# Side-chain preferences of a nanobody against an anti-sigma factor antagonist

The surface covered by this nanobody combines helix, strand and loop, with exposed nonpolar side chains bordered by charged ones. It belongs to an anti-sigma factor antagonist from Nocardiopsaceae.

Target sequence: MANDAGFSVRERFRCSGATVVPVHGEIDLATADHLRDRLLRTARHRAHDCLVVDMSGLDFFDASGVRSLVAVHHELTRQGRHLALAEPAPVAARVIQALELESLFEVYPVVRMARAHADGRPVHHAPDTGCTVPGTS

Starting nanobody: QVQLQESGGGLVQAGGSLRLSCAASGYTGTFNIMAWYRQAPGKEREFVAAIDMDGDTAYADSVKGRFTISRDNAKNTVYLQMNSLKPEDTAVYYCAAYLPIRAGNRTYWGQGTQVTVSS

Folding the sequences together gives this model.
């Protein structure tokens, strides 16, 4: 079915769930490395989850924050996992639009929906989730 | 190819109501999320409402209790019922539809429909 652009890829979720990571305050040159390291540490502790970054609490976000998210995206992608961005505060939304980050990251309007979308949330009932948990390689 | 077409915008008096529709064509599946955004002149685009494929909804605080989002999955159409309209609701309203991650992380946007609320 997926024959666009010459890659026919059957999408495989390697995640068994999703972990939401809230980020607050200012992400700038002084704090961006701590953000990157925190996200990577969370990813190691939740080794079978995709990550959802909750950006609703950001007061400032610049290109250094973007580089940190790109670094985390690259590492999770190597592992067959996803990094999604959710509910960006206006300051973050401007950066996302200006740098066209939606071409790289899934960006969602609300955290709850990002979590459901990123981890293949069951449509109607729990038994399929238990039997079909996505997220091994 | 996926296309989103909004309708139902127009001029309305404060306190009045409008119903926006957004029909998707060119996609045979069900979008995971359909949403409405708006952008007033000189302001940033802002989230208004979203609905997922299970019918779960989310609203911006500024519209809660006045606006209702709904969808018809058989028609791939999302609606926004806007009641108790205020001049502050004046904006171009955009429909958005979100595909699953396996479809290349695509978000589709409509062209927008103008809503003008006069006092």

Numbering runs sequentially along each chain and follows no antibody scheme. All structures and effects on binding described here come from prediction, not from experiment.

At the outset, the binder's framework and three loops (CDR1, CDR2 and CDR3) surround target Tyr108, Pro109, Val110 and Met113, while CDR3 also reaches target Phe13, His82 and Glu106. Each mutant is made from, and compared with, the working design, meaning the best binder so far.

(1) The first mutant has asparagine in place of Asp52, which rests on target Met113 from CDR2, and phenylalanine in place of Tyr98, which meets target Pro109 from CDR3. It comes out behind in the prediction. In a shifted pose, Asn52 only grazes target Met113 and Ala116, and Phe98 moves to target Tyr108. Looser packing or the missing hydroxyl could be responsible.

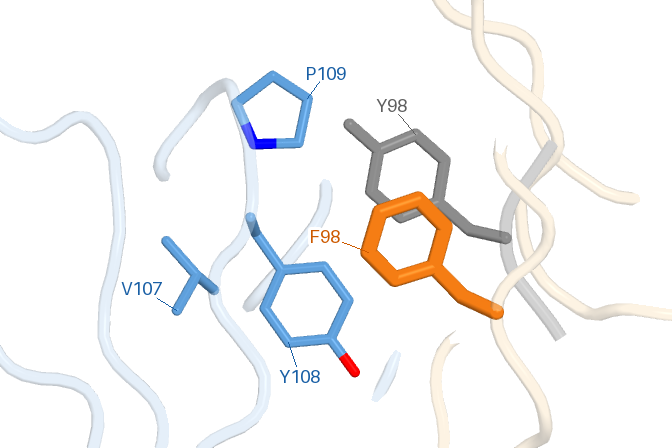
Phenylalanine (orange) in place of binder Tyr98 (gray), with target Val107, Tyr108 and Pro109 (blue). In every panel, a dashed line is a polar contact in that particular model; some don't hold up in repeat predictions, and the text doesn't count them.

(2) Leucine in place of Ile33 in CDR1 is combined with tryptophan in place of Asp54 and arginine in place of Ile101. On the target, Ile33 covers Tyr108 and Met113, Asp54 brushes His124, and Ile101 lies against Phe13, His82 and Glu106. The swaps are expected to reduce affinity. Leu33 adds target Pro109, which binder Tyr98 loses, and Trp54 reaches target Pro122 and Val123. Arg101 gains hydrogen bonds and a salt bridge to target Glu106. These mostly favorable contacts do not explain the decline.

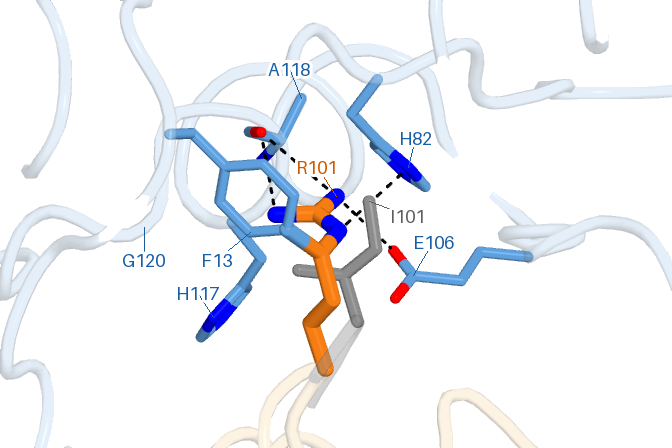
Arginine in place of Ile101 near target Phe13, His82 and Glu106, with the old binder laid onto the new pose.

(3) Histidine in place of Ala58 alters a contact with target Val110. Phenylalanine in place of Asn105 replaces a residue that touches target Glu106 and hydrogen-bonds to the backbone of target Phe105. This is a far poorer predicted binder, and it cannot be placed reliably. Both side chains grow and the hydrogen-bonding amide disappears, so either crowding or the lost bond may matter.

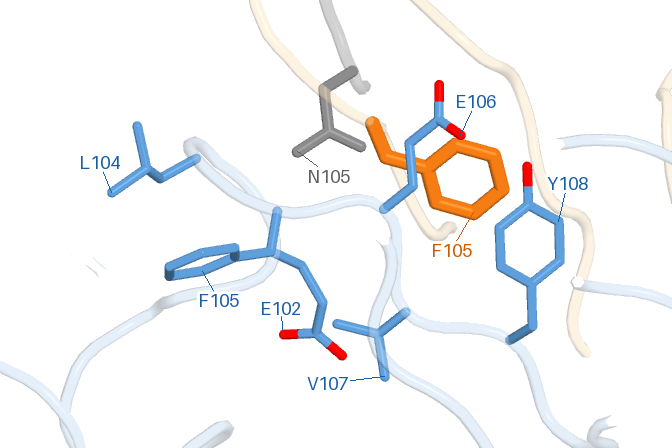
Phenylalanine in place of binder Asn105, beside target Leu104, Phe105 and Glu106.

(4) Phenylalanine in place of Asn105 recurs, now with threonine in place of Ile33, the residue over target Tyr108 and Met113. The mutant is inferior by the score. No dependable pose emerges. The lost amide is again a suspect, although threonine also offers less nonpolar surface than isoleucine.

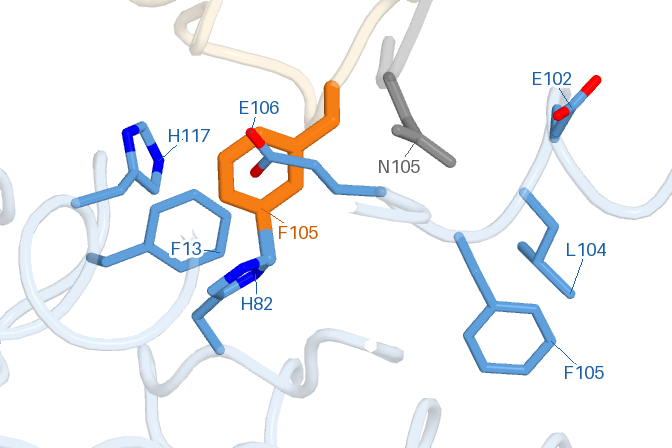
Phenylalanine in place of binder Asn105, with target Phe13, His82, Phe105 and Glu106.

(5) Leucine in place of Asp52 and leucine in place of Ile101 change the partners of target Met113 and of the target's Phe13 patch, respectively. Predicted affinity is essentially unchanged, and the starting sequence remains the working design. Leu52 keeps target Met113, Leu101 trades target Glu106 for His117, and binder Asp54 pairs with target Arg115. The swaps may each be neutral, or they may cancel.

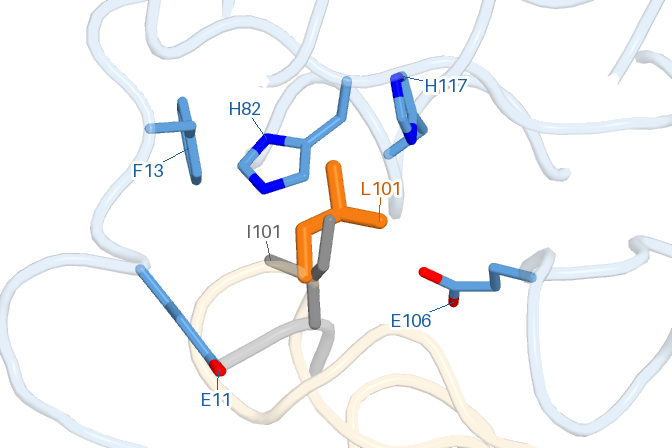
Leucine in place of Ile101, among target Phe13, His82, Glu106 and His117.

(6) Leucine in place of Asp52, on target Met113, now accompanies phenylalanine in place of Arg102 and glycine in place of Asn105, CDR3 residues that touch target Glu11 and Glu106, respectively. The mutant comes out ahead in the prediction and becomes the working design. Leu52 spans target Met113 and Ala116, Phe102 stays on target Glu11, and Gly105 makes little contact. As the pose moves, binder Asn32 and Ile33 also engage target Ala116. Leucine plausibly suits this nonpolar spot better than a carboxylate, though the credit belongs to the three swaps together.

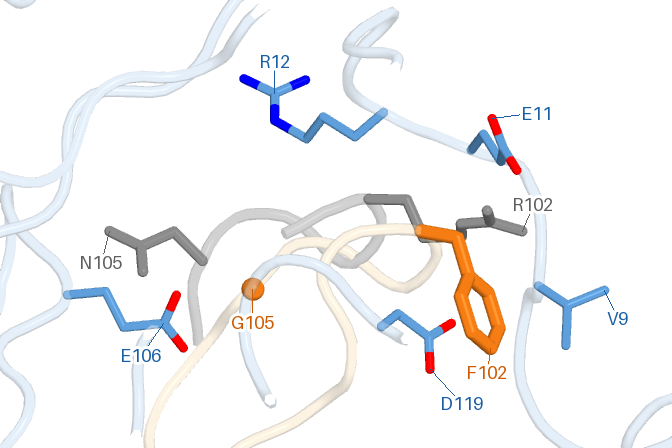
Phenylalanine in place of Arg102 and glycine in place of Asn105 near target Glu11 and Glu106, with the old binder laid onto the new pose.

(7) Lysine goes in place of both Gly104, which skims target Arg12 and Phe13, and Gly105, which skims target Glu106. The pair is expected to hurt greatly. Neither lysine finds a stable partner, and binder Asp56 loses a salt bridge to target Arg115, although binder Arg106 gains one to target Glu106. The loop may need glycine's flexibility or tolerate added positive charge poorly.

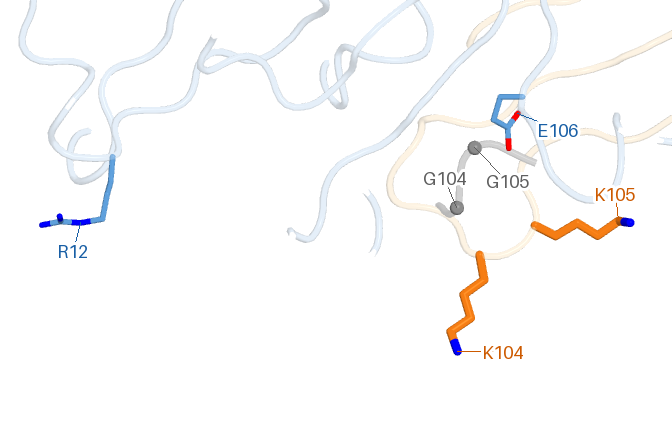
Lysines in place of Gly104 and Gly105, with target Arg12 and Glu106.

(8) Leucine in place of Ala50, a CDR2 residue against target Met113, comes with asparagine in place of Arg106, whose backbone bonds to target Glu106. The mutant falls far behind in the prediction. Its pose is uncertain, but one possibility is that position 50 lacks room for leucine.

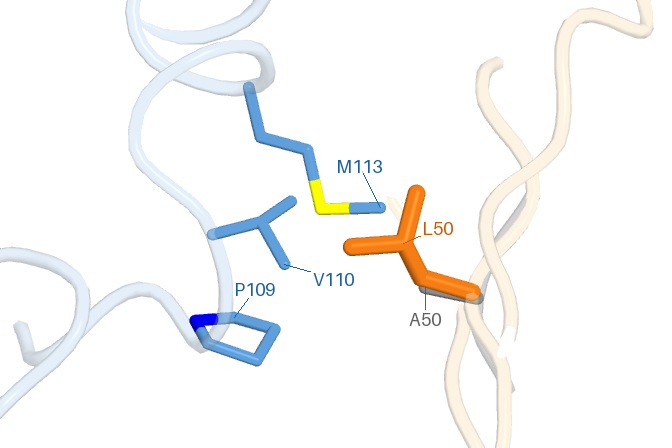
Leucine in place of Ala50, laid onto the earlier pose beside target Pro109, Val110 and Met113.

(9) This mutant carries glutamine in place of Tyr27, proline in place of Ala50 and threonine in place of Ile101. On the target, the old residues touch Phe7, Met113 and the cluster of Phe13, His82 and His117, respectively. Predicted affinity drops sharply, and no trustworthy pose results. Proline may distort the backbone, while the polar replacements give up hydrophobic surface.

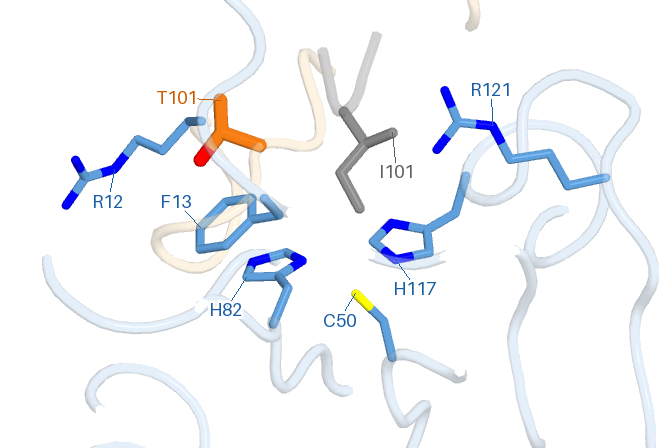
Threonine in place of Ile101, laid onto the earlier pose near target Phe13, His82 and His117.

(10) Aspartate in place of Ala50, next to target Met113, is paired with serine in place of Asp56, which forms salt bridges with target Arg112 and Arg115. By the score, the result is greatly inferior. Its position on the target is unresolved. Moving a negative charge from two arginines to a nonpolar site is probably costly at both ends.

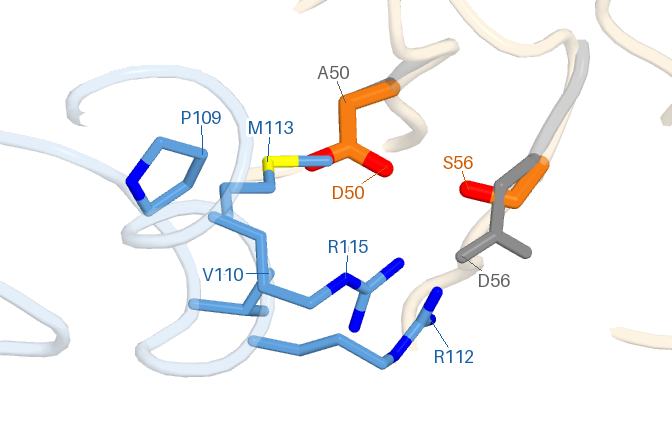
Aspartate in place of Ala50 and serine in place of Asp56, laid onto the earlier pose with target Arg112, Met113 and Arg115.

(11) Serine in place of Ile101 changes the contact with target Phe13, His82 and His117, and arginine in place of Phe102 changes that with target Glu11. A large reduction in affinity is expected. Both new residues turn to target Glu106, serine through hydrogen bonds and arginine through a salt bridge. These polar links apparently cannot replace isoleucine's packing against the rings.

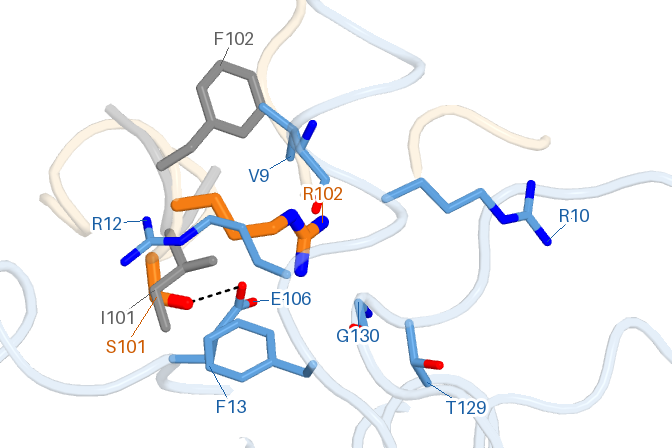
Serine in place of Ile101 and arginine in place of Phe102 near target Phe13 and Glu106, with the old binder laid onto the new pose.

(12) Aspartate in place of Leu99, which contacts target Phe7, joins phenylalanine in place of Ile101 at the target's Phe13 cluster. The mutant is a much poorer predicted binder and has no reliable pose. A charge at 99 may be unwelcome, or a rigid ring may fit badly at 101.

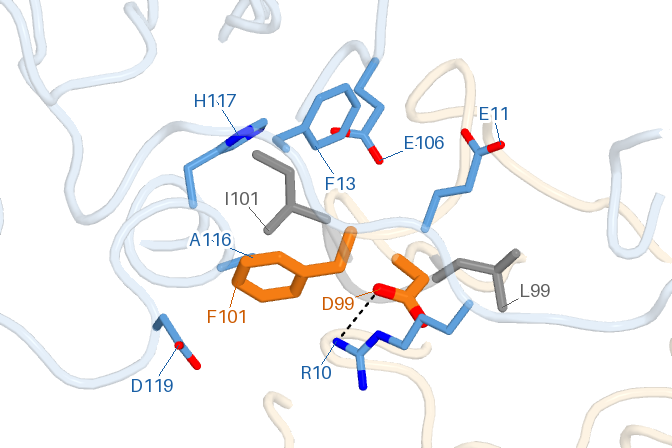
Aspartate in place of Leu99 and phenylalanine in place of Ile101, with target Phe13, Glu106 and His117.

(13) Serine stands in place of Phe102, which leans on target Glu11, and glycine in place of Arg106, whose backbone bonds to target Glu106. The swaps are expected to enhance affinity, and both enter the working design. Gly106 preserves the backbone bond, and the backbones of binder Ile101 and Ser102 now bond to target Asp119. Shedding two bulky side chains may let CDR3 settle more comfortably.

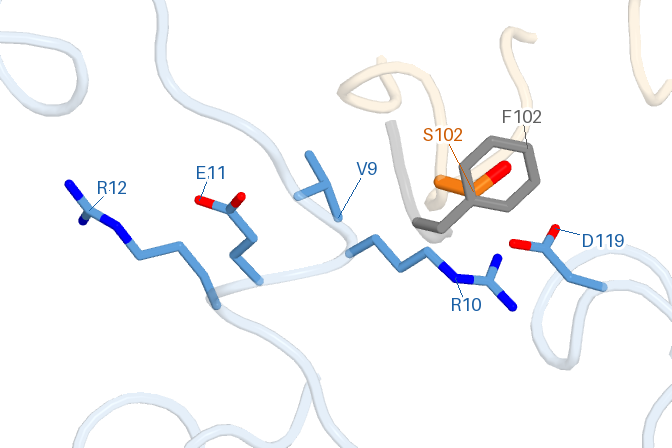
Serine in place of Phe102, near target Glu11, Arg12 and Asp119.

(14) CDR2 receives valine in place of Leu52, asparagine in place of Asp54 and leucine in place of Asp56. Leu52 lies on target Met113 and Arg115; both aspartates pair with that arginine, and Asp56 also with target Arg112. The prediction puts this mutant far behind. Val52 still touches target Met113, but Asn54 has no lasting partner and Leu56 merely rests against target Arg112. Loss of the salt bridges is the likeliest cause.

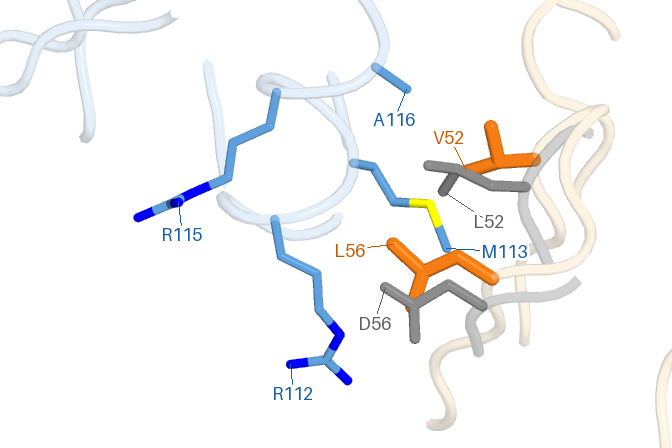
Valine in place of Leu52 and leucine in place of Asp56, with target Arg112, Met113, Arg115 and Ala116.

(15) Tyrosine in place of Asp56, the partner of target Arg112 and Arg115, comes with valine in place of Ile101, on target Phe13 and His117, and leucine in place of Gly104, near target Val9. The combination is expected to hurt severely. Tyr56 touches target Arg112 without pairing charges, Val101 stays on the rings, and Leu104 makes only glancing contact. Binder Thr57 and Ser102 lose backbone hydrogen bonds. As in mutants 10 and 14, the missing Asp56 is a plausible cause, though it is never removed alone.

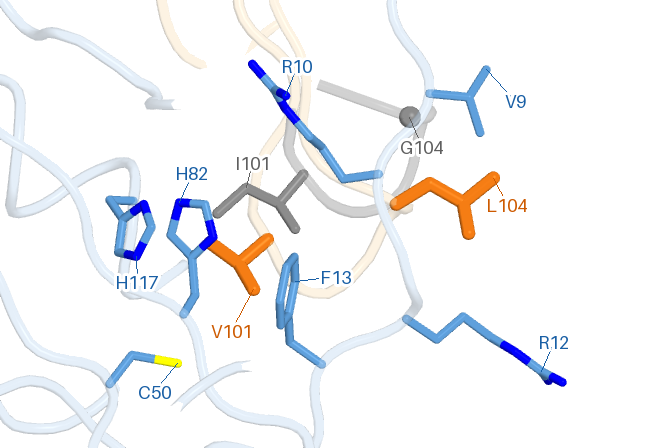
Valine in place of Ile101 and leucine in place of Gly104, with target Val9, Arg12, Phe13 and His117.

(16) Leucine in place of Ile33, over target Tyr108, Met113 and Ala116, accompanies glycine in place of Ser102 and aspartate in place of Gly106, whose backbones bond to target Asp119 and Glu106, respectively. Superior by the score, this mutant becomes the working design. Leu33 holds target Tyr108 and Met113, while Gly102 and Asp106 hardly engage. Instead, binder Leu99 bonds through its backbone to target Glu106, and binder Pro100 meets target Asp119. The benefit may lie in a reseated CDR3, since Leu33 also appeared in the lower-ranked mutant 2.

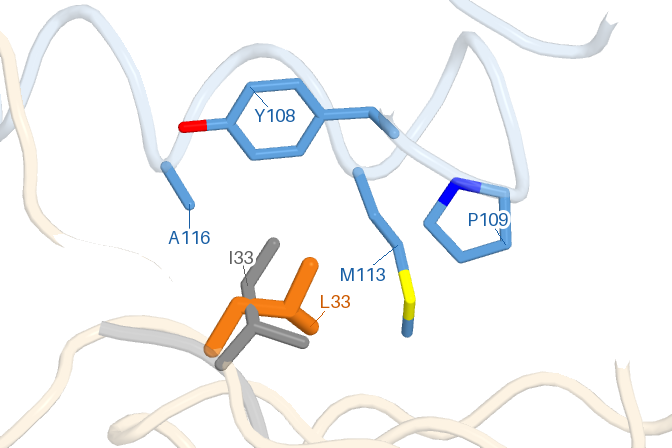
Leucine in place of Ile33, against target Tyr108, Pro109, Met113 and Ala116.

(17) Aspartate in place of Leu52 is combined with glutamine in place of Tyr98 and serine in place of Gly102. On the target, Leu52 covers Met113 and Ala116, Tyr98 lies along Val107 and Tyr108 and bonds to the Val107 backbone, and Gly102 grazes Arg12 and Arg121. Computed affinity falls steeply. Asp52 scarcely reaches target Met113, Gln98 meets target Glu106 and Tyr108 without the backbone bond, and Ser102 has no steady partner. Binder Asn32 also loses its hydrogen bonds. The changes at 52 and 98 probably outweigh the serine, which an earlier working design tolerated.

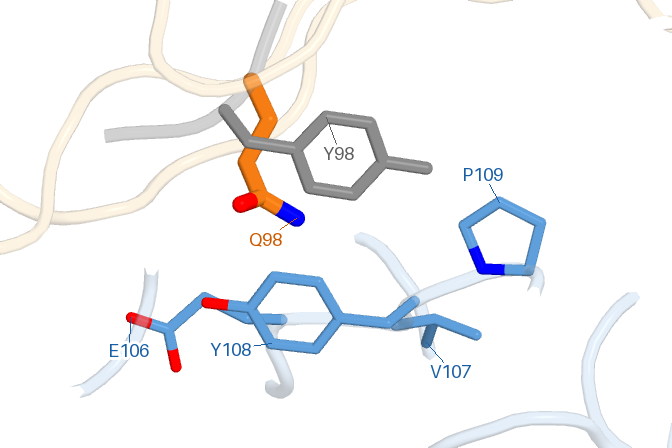
Glutamine in place of Tyr98, beside target Glu106, Val107, Tyr108 and Pro109.

(18) Aspartate in place of Leu52, over target Met113 and Ala116, is now paired with tyrosine in place of Pro100, which touches target Asp119. This is a far poorer predicted binder. Tyr100 lies against target His117, Asp52 again makes only marginal contact, and binder Asn32 releases target Ala116 and Asp119. The resemblance to mutant 17 suggests that Leu52 helps keep CDR1 seated.

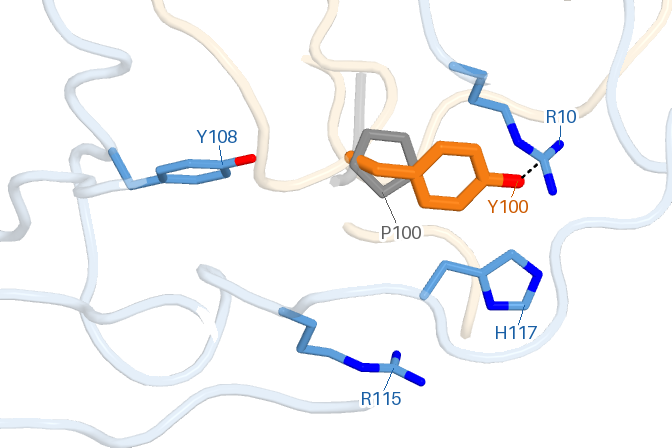
Tyrosine in place of Pro100 near target Tyr108, Arg115 and His117, with the old binder laid onto the new pose.

The best design overall is mutant 16, which differs from the start by Leu33, Leu52, Gly102, Gly105 and Asp106. It ranks far ahead of the start in the prediction, and its interface is modelled with moderate confidence.

Final nanobody: QVQLQESGGGLVQAGGSLRLSCAASGYTGTFNLMAWYRQAPGKEREFVAAILMDGDTAYADSVKGRFTISRDNAKNTVYLQMNSLKPEDTAVYYCAAYLPIGAGGDTYWGQGTQVTVSS

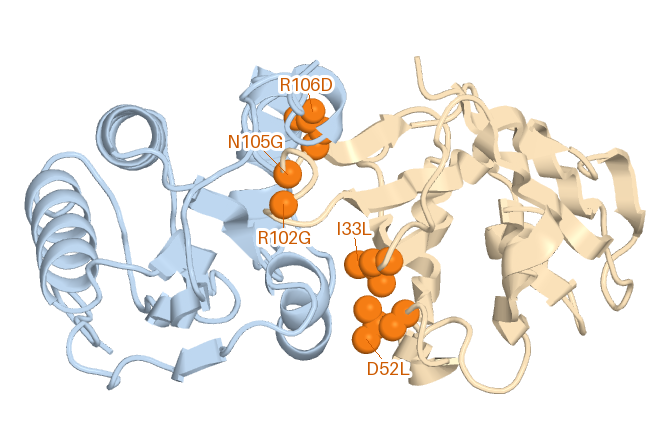
The final complex, with the target pale blue, the binder pale orange and the side chains that differ from the start as orange spheres.

The predictions favor a binder that covers the target's stretch from Val107 to Ala116 with nonpolar side chains: aliphatic residues at 33 and 52, and aromatic ones at 37, 47 and 98, with Tyr98 also bonding to the target backbone. Around this core they favor complementary charges, particularly binder Asp54 and Asp56 opposite target Arg115 and Arg112. Framework Glu44 and Arg45 pair with target Arg94 and Glu102, and binder Asn32 bonds to target Ala116 and Asp119, although these three positions are never varied. In CDR3, the preferred arrangement is a medium-sized aliphatic residue at 101, where isoleucine ends up against target Phe13, Cys15, Cys50 and His117, with small residues at 102, 104 and 105.

The predictions disfavor replacing the alanines at 50 and 58, removing the acid at 56, returning aspartate to 52, making 101 polar or aromatic, and adding bulk at 104 or 105. Because every mutant combines swaps, these preferences are inferred from recurring patterns, and extra contacts alone do not guarantee a better predicted binder.